# Tuning an antibody against GrpE

The target is the protein GrpE from Cyanophyceae, possibly just one domain of it.

Target sequence: MLNSDRQGIELIRRNFLDLLKQHQIVPISVLEQKFDPECMYALGQQTSDAPPNTVIQEVVRGYRYRDRVLREAQVIVSTDKTR

Starting antibody Fv, numbered sequentially along each chain: VH: QVQLQESGPGLVKPSETLSLTCTVSGGSISSSRYSWGWIRQPPGKGLEWIGSIFYKNVTQYNPSLKSRVTISVDTSKNQFSLKMNSMTAADTAVYYCARFKLVIILDTGIRRVWVIDYWGQGTLVTVSS VL: QSALTQPPSVSGAPGQRVAISCTGSSADIGGSFIVHWYQQLPRTAPKLLIYGNNKRPSGVPDRFSGSQSGTSASLVITGLQPEDEADYFCQSEDRRSFVQVFGTGTKVTVL

Modelled complex:
């Protein structure tokens, strides 16, 4: 893909995100947050240096419409090293 | 088309470690759409989920068993396994391996959840001296 | 950590309708209670019967149906047949503790 094609795709992506925001559809911020079952679904757990039940990976981005969860984020969360 | 087959010892002594293997045929264990789990059923009783493994090292375990259970995957053999330490008579059960599929549920929004779509035939493990 | 509650047994004559309840101890988060159902014929492994409250996998007869309201779900068998005699388990997930939770099981007897 040429650089001009990448710039065009990025502009389209940004305009789409702006349109979603105009209709109050925003992504759910999950990385490094404490797991919140109100807006997240945990696919499983993995040991890490982060505190237990911290989101260490976003697998699928979630979205809110106003104050309602439109799609849950799918995440992998930390578990303690002792298991 | 996918088939799951448990293998391992049918008799385990108290305090020893149970080791079971599930061989997957008719599909790849490496898929990012599936997780692989173990469920047990004491004779004449209900079902208890033990734990599951997703893709690589992403696991979930029943908290009541977590301290003595390890589930792992061997992709080269298309197998996953269960290790359960410190077995007691209360652990006597039929052990099933299972495939969990991530399915889409349209409710008040879009949700994706694990559901068991294939079970192995089960293997009886008796814990006795 | 709590099991889903089911009646221990239900019975019906061939052709009749039976219903099996599945009651949770806590509401699911971010939506309705999501329940799956498994049929376990005698001396066999369980088999997926209904998923996502009311969806039938291919090969499951339409005399099996599911529904959900609040923290309760129901499996209904219409036109009861002798081969429906089995144990039935519901299953859901405790999303706070990441636990897959099974119901206590219901034996269906065909009279």
């Amino acid at each position: 893909m040429l650089n001009s094609d990448r710039q065009g795709i990025e502009l389209i992506r940004r305009n789409f995100l702006d349109l979603l925001k105009q209709h109050q559809i925003v992504p759910i911020s999950v990385l490094e947050q404490k797991f919140d079952p109100e807006c997240m679904y945990a696919l499983g757990q993995q040991t890490s240096d982060a505190p237990p039940n911290t989101v260490i990976q976003e697998v699928v981005r979630g979205y809110r419409y106003r104050d309602r969860v439109l799609r849950e984020a799918q995440v992998i969360v930390s578990t303690d090293k002792t298991r | 088309q996918v088939q799951l087959q448990e293998s391992g010892p049918g008799l385990v002594k108290p305090s020893e470690t149970l080791s079971l293997t599930c061989t997957v045929s008719g599909g790849s264990i490496s898929s990012s759409r599936y997780s692989w789990g173990w469920i047990r059923q004491p004779p004449g009783k209900g079902l208890e989920w033990i734990g599951s493994i997703f893709y690589k090292n992403v696991t979930q375990y029943n908290p009541s068993l977590k301290s003595r259970v390890t589930i792992s995957v061997d992709t080269s053999k298309n197998q996953f396994s269960l290790k359960m330490n410190s077995m007691t008579a209360a652990d006597t059960a039929v052990y099933y391996c299972a495939r969990f599929k991530l399915v889409i549920i349209l409710d008040t929004g879009i949700r994706r959840v694990w559901v068991i779509d294939y079970w192995g035939q089960g293997t009886l493990v008796t814990v006795s001296s | 950590q709590s099991a889903l509650t089911q009646p221990p047994s239900v019975s019906g004559a061939p052709g009749q309708r039976v219903a099996i309840s599945c009651t949770g101890s806590s509401a699911d988060i971010g939506g309705s209670f999501i329940v799956h159902w498994y049929q376990q014929l005698p001396r066999t492994a369980p088999k997926l019967l209904i998923y996502g409250n009311n969806k039938r996998p291919s090969g499951v007869p339409d005399r099996f149906s599911g529904s959900q309201s609040g923290t309760s779900a129901s499996l209904v068998i219409t036109g009861l047949q002798p081969e429906d005699e089995a144990d039935y388990f519901c299953q859901s997930e405790d999303r706070r503790s990441f636990v897959q939770v099974f119901g206590t099981g219901t034996k269906v007897t065909v009279l």

Every structure and binding effect here is a computer prediction, and none has been measured.

## 1. VH N57Y and VL F98N

VH N57, in CDR-H2, only grazes target Q45 and Q46. VL F98, in CDR-L3, nestles against target F35, A42, Q45 and V77.

This mutant's predicted affinity for the target drops sharply, so the starting design remains the current lead. No reliable binding geometry emerges, leaving no new contacts to inspect. A small, polar asparagine plausibly suits that largely hydrophobic patch poorly, but the tyrosine could also be responsible.

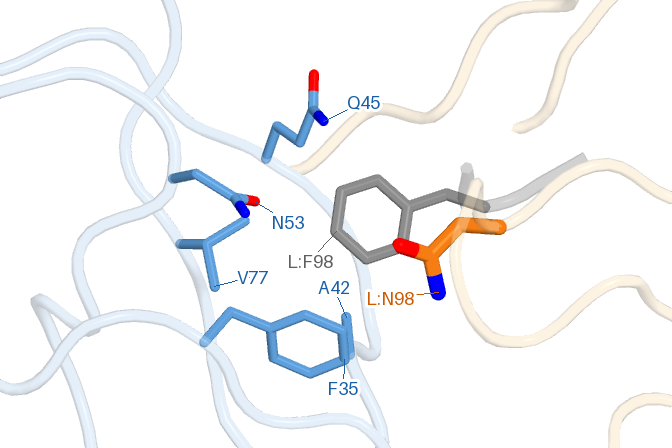
VL F98N beside target F35, A42, Q45 and V77, with the old side chain in gray, the new one in orange and target residues in blue. Only one of the repeated predictions is pictured each time, with dashes for its possible hydrogen bonds; the text follows the consensus of the predictions, so the two can differ.

## 2. VH R112S and VH V113S

These neighbors sit in CDR-H3, where R112 rests against target Q74 and V113 against target Y41.

The predicted outcome is a gain in binding, and this mutant becomes the current lead. VH S112 contacts target Y41, hydrogen bonds to Q74 and uses its backbone to bond with E72, while VH S113 only brushes Y41. VL R95 also settles against target Y41, though a few contacts elsewhere fade. Smaller side chains may let the loop sit closer, but neither serine can be credited alone.

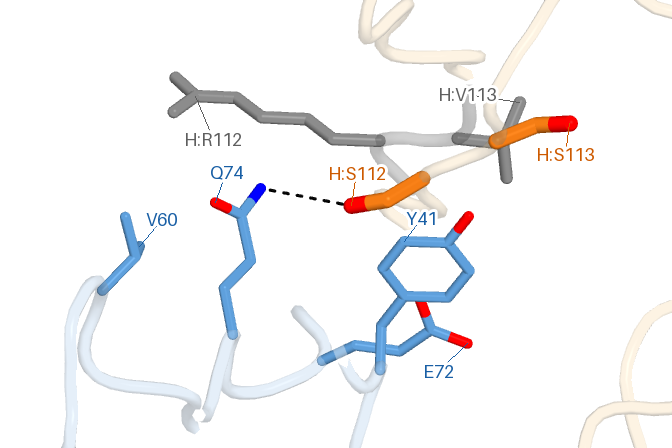
VH R112S and V113S near target Y41, E72 and Q74.

## 3. VL G31V

VL G31, in CDR-L1, has no side chain and makes no lasting contact with the target.

Following G31V, the antibody is expected to bind more tightly, so the valine joins the current lead. It leans against target E38, and VH R111 gains a hydrogen bond to the E38 backbone. The likely benefit is a nonpolar side chain covering surface that glycine left open, since even glutamate has a short hydrocarbon stretch to lean on.

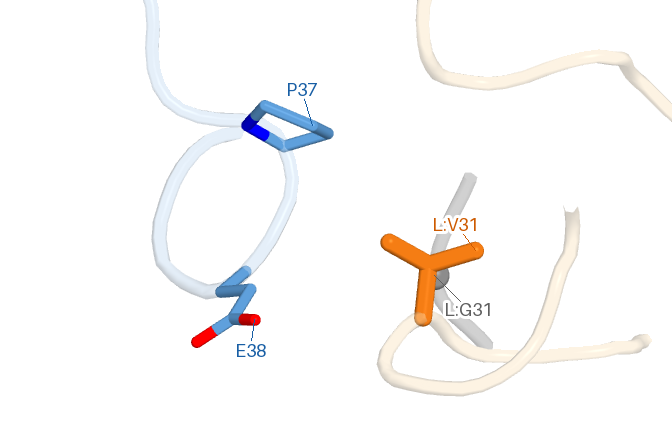
VL G31V next to target P37 and E38.

## 4. VH I104E and VL F98I

VH I104, in CDR-H3, makes only glancing contact with target Q74. VL F98 still occupies the patch formed by target F35, A42, Q45 and V77.

With both substitutions built in, the target is predicted to find the antibody a tighter partner, and both enter the current lead. VH E104 forms a salt bridge with target R71, VL I98 keeps the phenylalanine's partners, and VH Q60 loses touch with target G44. The patch seems to accept an aliphatic side chain in place of a ring, though which substitution brings the gain is unresolved.

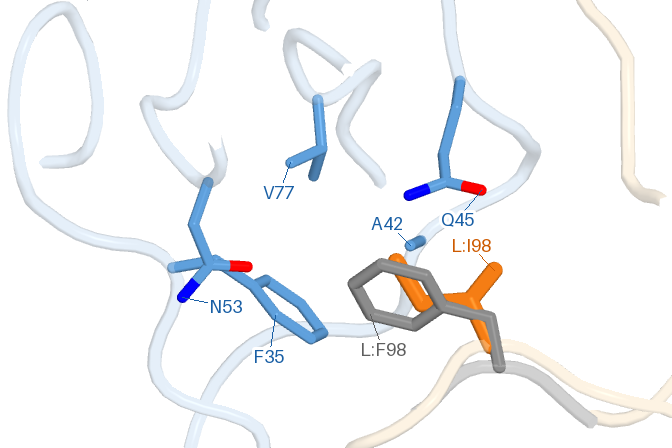
VL F98I among target F35, A42, Q45 and V77.

## 5. VL V31P

In the current lead, VL V31 lies against target E38.

Modeling suggests that the antibody retains its affinity upon V31P, and the valine stays. Proline reaches both target P37 and E38. Its compact, nonpolar ring probably does much the same job as valine.

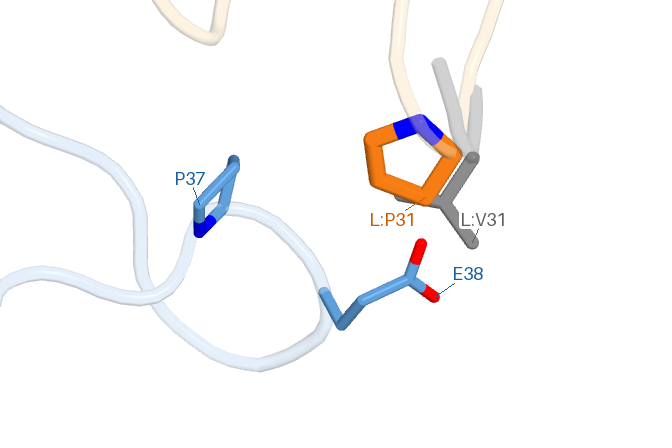
VL V31P alongside target P37 and E38.

## 6. VH N57L

VH N57 sits at the margin of the interface, skimming target Q45 and Q46.

The N57L mutant's predicted affinity is maintained, and the substitution is not kept. Leucine makes firmer contact with target Q46, but a hydrophobic group may earn little against a polar glutamine.

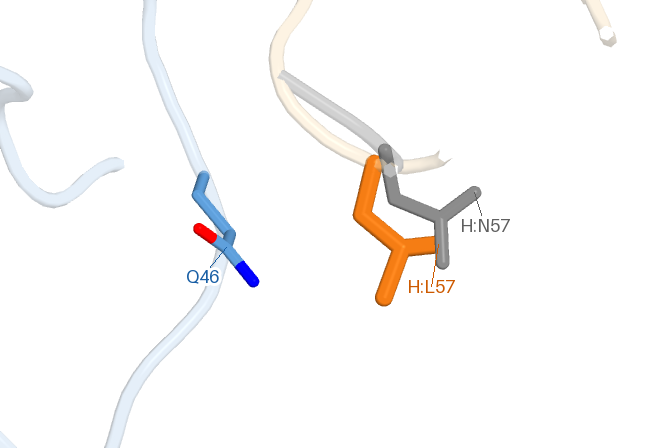
VH N57L beside target Q46.

## 7. VH Y61T and VL V31I

VH Y61, in CDR-H2, touched target R83 in the starting design but has no stable contact in the current lead. VL V31 rests on target E38.

The computed outcome is no real change in binding, and neither substitution is adopted. VH T61 stays clear of the target, VL I31 contacts target P37 instead of E38, and VH K66 no longer lies against target R83. Isoleucine may simply trade one small contact for another.

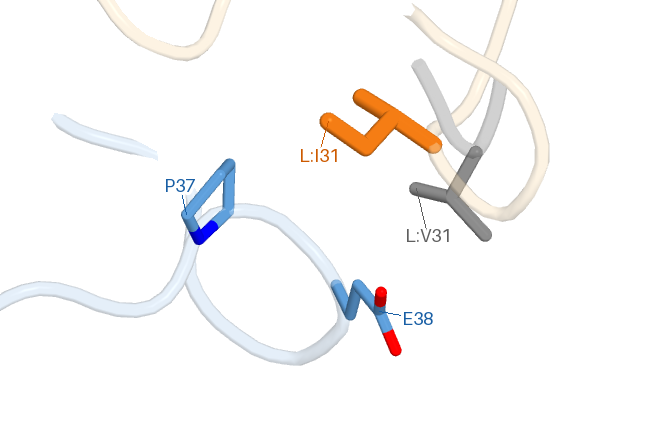
VL V31I near target P37 and E38.

## 8. VH S113R and VL V31L

VH S113 lightly brushes target Y41, while VL V31 contacts target E38.

After these substitutions, the antibody should bind about as tightly as the current lead, according to the prediction, so the lead stands. VH R113 lies against target Y41 and forms a salt bridge with E72, and VL L31 spans target P37 and E38. Among other shifts, VL R95 loses its contact with target Y41. The new bridge may add little because VH R111 and VL R95 already pair with target E72.

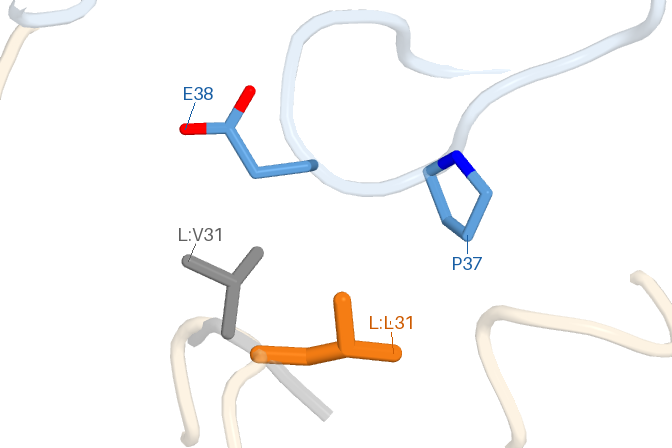
VL V31L with target P37 and E38.

## 9. VH L102V and VH E104P

Both positions are in CDR-H3. L102 presses against target Y41 and L43, and E104 pairs with target R71.

The target is expected to find this mutant an essentially unchanged partner, and the current lead is retained. The shorter VH V102 only grazes target Y41, L43 and Q74, and VH P104 has no steady partner. Neither the leucine's snug fit nor the salt bridge appears essential, which cautions against crediting mutant 4's gain to that bridge.

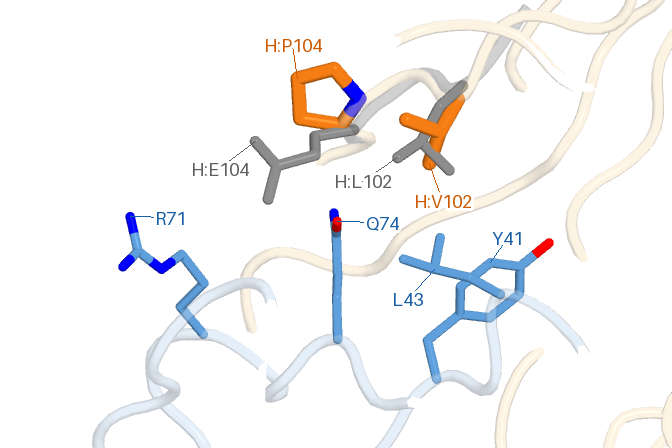
VH L102V and E104P near target Y41, L43, R71 and Q74.

## 10. VH F100L and VH T108E

Within CDR-H3, F100 makes no consistent target contact, and T108 just skims target V69.

Modeling indicates that affinity holds steady, and both substitutions are set aside. VH L100 remains out of contact and VH E108 is still marginal, although VH E104 picks up a hydrogen bond to target Q74. Both substituted positions probably lie too far out to matter much.

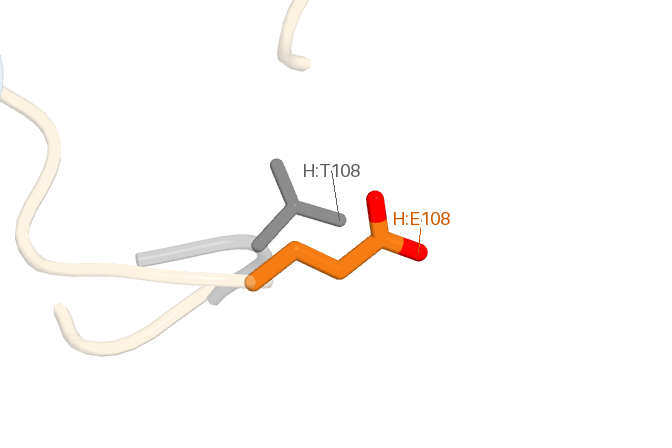
VH T108E, with no target residue close enough to be drawn.

## 11. VH G109L

VH G109, in CDR-H3, passes lightly over target V69 and L70.

The G109L mutant's computed affinity is about the same, so the glycine stays. Leucine settles onto both hydrophobic residues, and VL R96 gains a salt bridge with target E38. However, VH R111 loses its contact with target V69 and its hydrogen bond to the E38 backbone. The gains and losses may cancel.

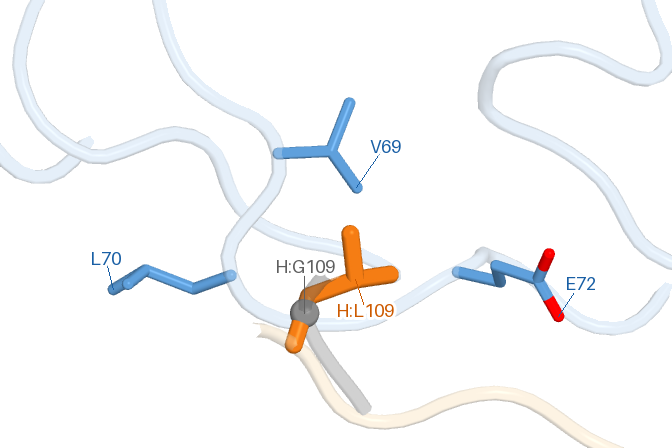
VH G109L beside target V69, L70 and E72.

## 12. VH Y61R and VH T108V

VH Y61 has no stable partner on the target, and VH T108 sits at the edge of target V69.

The predicted result is no appreciable change in binding, and the current lead carries on. VH R61 finds no partner either, and VH V108 is as peripheral as the threonine. Changing charge or polarity likely does little where side chains hardly meet the target.

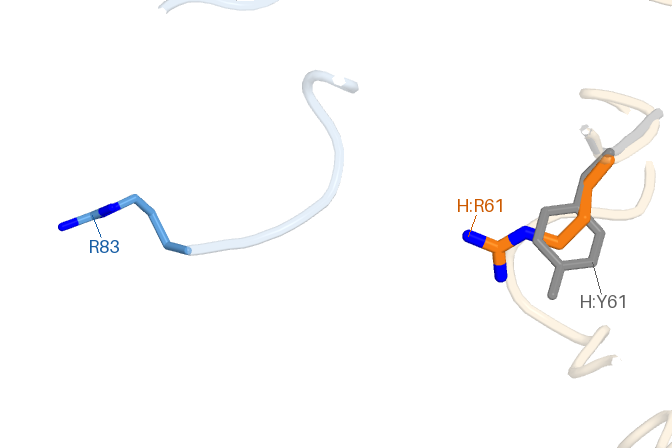
VH Y61R in the vicinity of target R83.

## 13. VH V58S and VH S112M

VH V58, in CDR-H2, contacts target G44 and I76. VH S112 touches target Y41 and hydrogen bonds to E72 and Q74.

With these substitutions, the antibody is predicted to bind as tightly as the current lead, and neither is carried forward. VH S58 keeps the valine's contacts and adds a hydrogen bond to target Q46. VH M112 preserves the backbone bond to target E72 and lies along Y41, E72 and Q74, while VH E104 loses its salt bridge. Position 112 evidently need not be small, and its backbone bond may matter more than its hydroxyl.

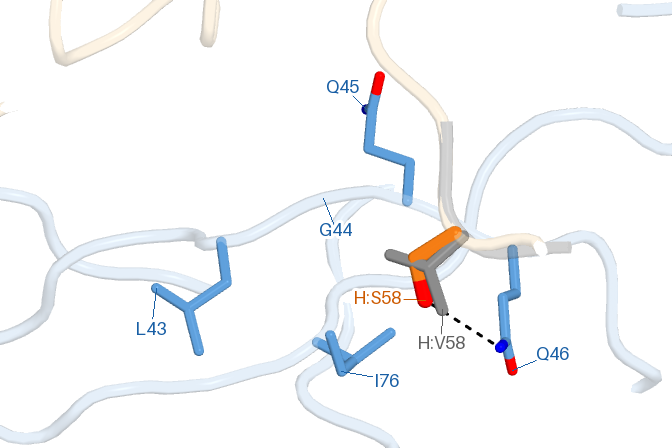
VH V58S among target G44, Q45, Q46 and I76.

## 14. VH L102M

VH L102 lies across target Y41 and L43.

If methionine takes its place, the target is expected to find the antibody an equivalent partner, so leucine stays. VH M102 keeps the contact with target Y41 but not L43, and VH S112 gains another hydrogen bond to target E72. As with valine in mutant 9, the exact hydrophobic shape here seems unimportant.

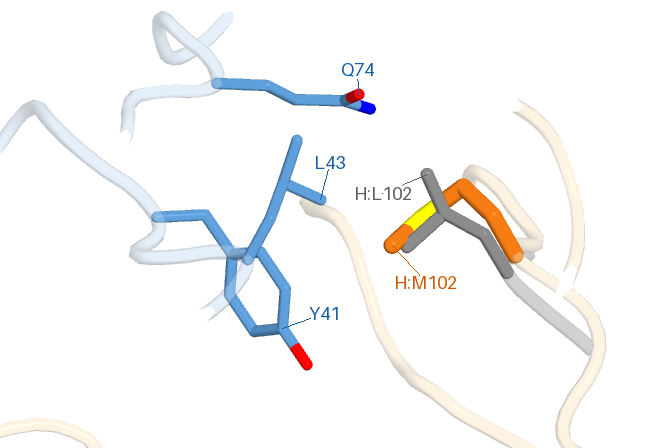
VH L102M near target Y41, L43 and Q74.

## 15. VH F54Y and VH R111Y

VH F54, in CDR-H2, rests on target L43. VH R111 lies against target V69 and E72, forms a salt bridge with E72 and hydrogen bonds to the E38 backbone.

Modeling suggests that the antibody keeps its affinity, and the current lead is unchanged. VH Y54 still meets target L43. VH Y111 stays against target V69 and E72 but gives up both polar interactions, so covering this surface may count for more than carrying a charge.

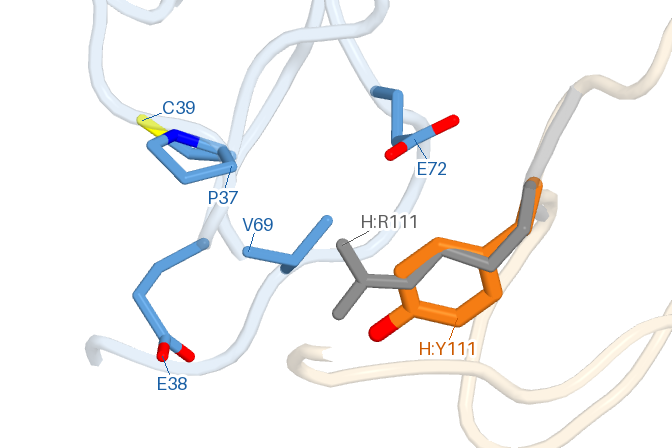
VH R111Y near target E38, V69 and E72.

## 16. VH S35A and VH V58I

VH S35, in CDR-H1, has no persistent target contact, while VH V58 sits against target G44 and I76.

This mutant's predicted affinity is effectively level with the current lead's, and neither substitution is kept. VH A35 remains out of contact, and VH I58 adds target Q45 to the valine's partners. Since serine was also tolerated, position 58 appears to accept some variety in size and polarity.

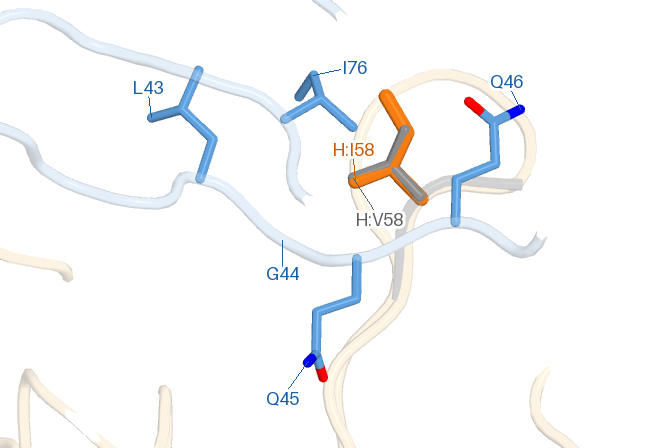
VH V58I beside target G44, Q45 and I76.

## What GrpE wants from a binder

The best design overall is mutant 4, which carries VH I104E, R112S and V113S with VL G31V and F98I. It is predicted to bind far better than the starting antibody, with a confidently modeled interface.

Final sequence: VH: QVQLQESGPGLVKPSETLSLTCTVSGGSISSSRYSWGWIRQPPGKGLEWIGSIFYKNVTQYNPSLKSRVTISVDTSKNQFSLKMNSMTAADTAVYYCARFKLVEILDTGIRSSWVIDYWGQGTLVTVSS VL: QSALTQPPSVSGAPGQRVAISCTGSSADIGVSFIVHWYQQLPRTAPKLLIYGNNKRPSGVPDRFSGSQSGTSASLVITGLQPEDEADYFCQSEDRRSIVQVFGTGTKVTVL

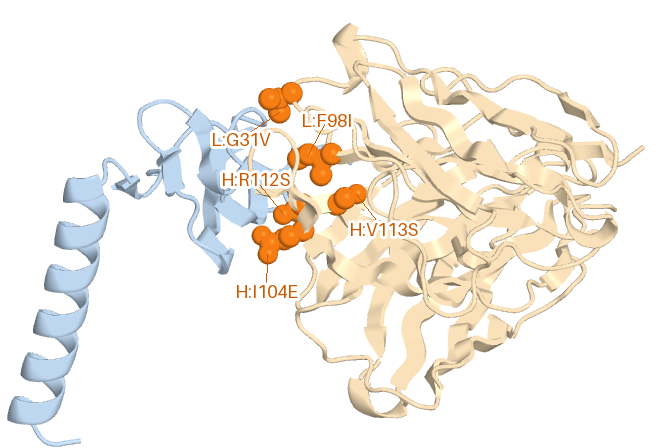
The final complex, with the target in pale blue, the antibody in pale orange and side chains that differ from the start as orange spheres.

The predictions favor an interface centered on target Y41 and L43. VH W114 and L102 cover both, VH F54 meets L43, and VL E93 hydrogen bonds to Y41. On either side, backbone hydrogen bonds join VH T59 to target Q45, and VH I110 to target L70 and E72. W114, E93, T59 and I110 were never varied, so their importance is inferred from structure alone.

At VL 98, the predictions favor a hydrophobic side chain facing target F35, A42 and V77. At VL 31, facing target P37 and E38, they favor a modest nonpolar residue over glycine, and G31V is the only gain traced to a single substitution. At VH 112 and 113, paired serines do better than the original arginine and valine, though longer side chains are tolerated at each. Glutamate at VH 104 complements target R71 but seems dispensable.

The combination to avoid is VL F98N with VH N57Y, with suspicion falling more naturally on the polar residue in a hydrophobic patch. Extra contacts from VH 57, 58 and 109, or substitutions at the peripheral VH 35, 61, 100 and 108, bring no predicted gain in the mutants tried.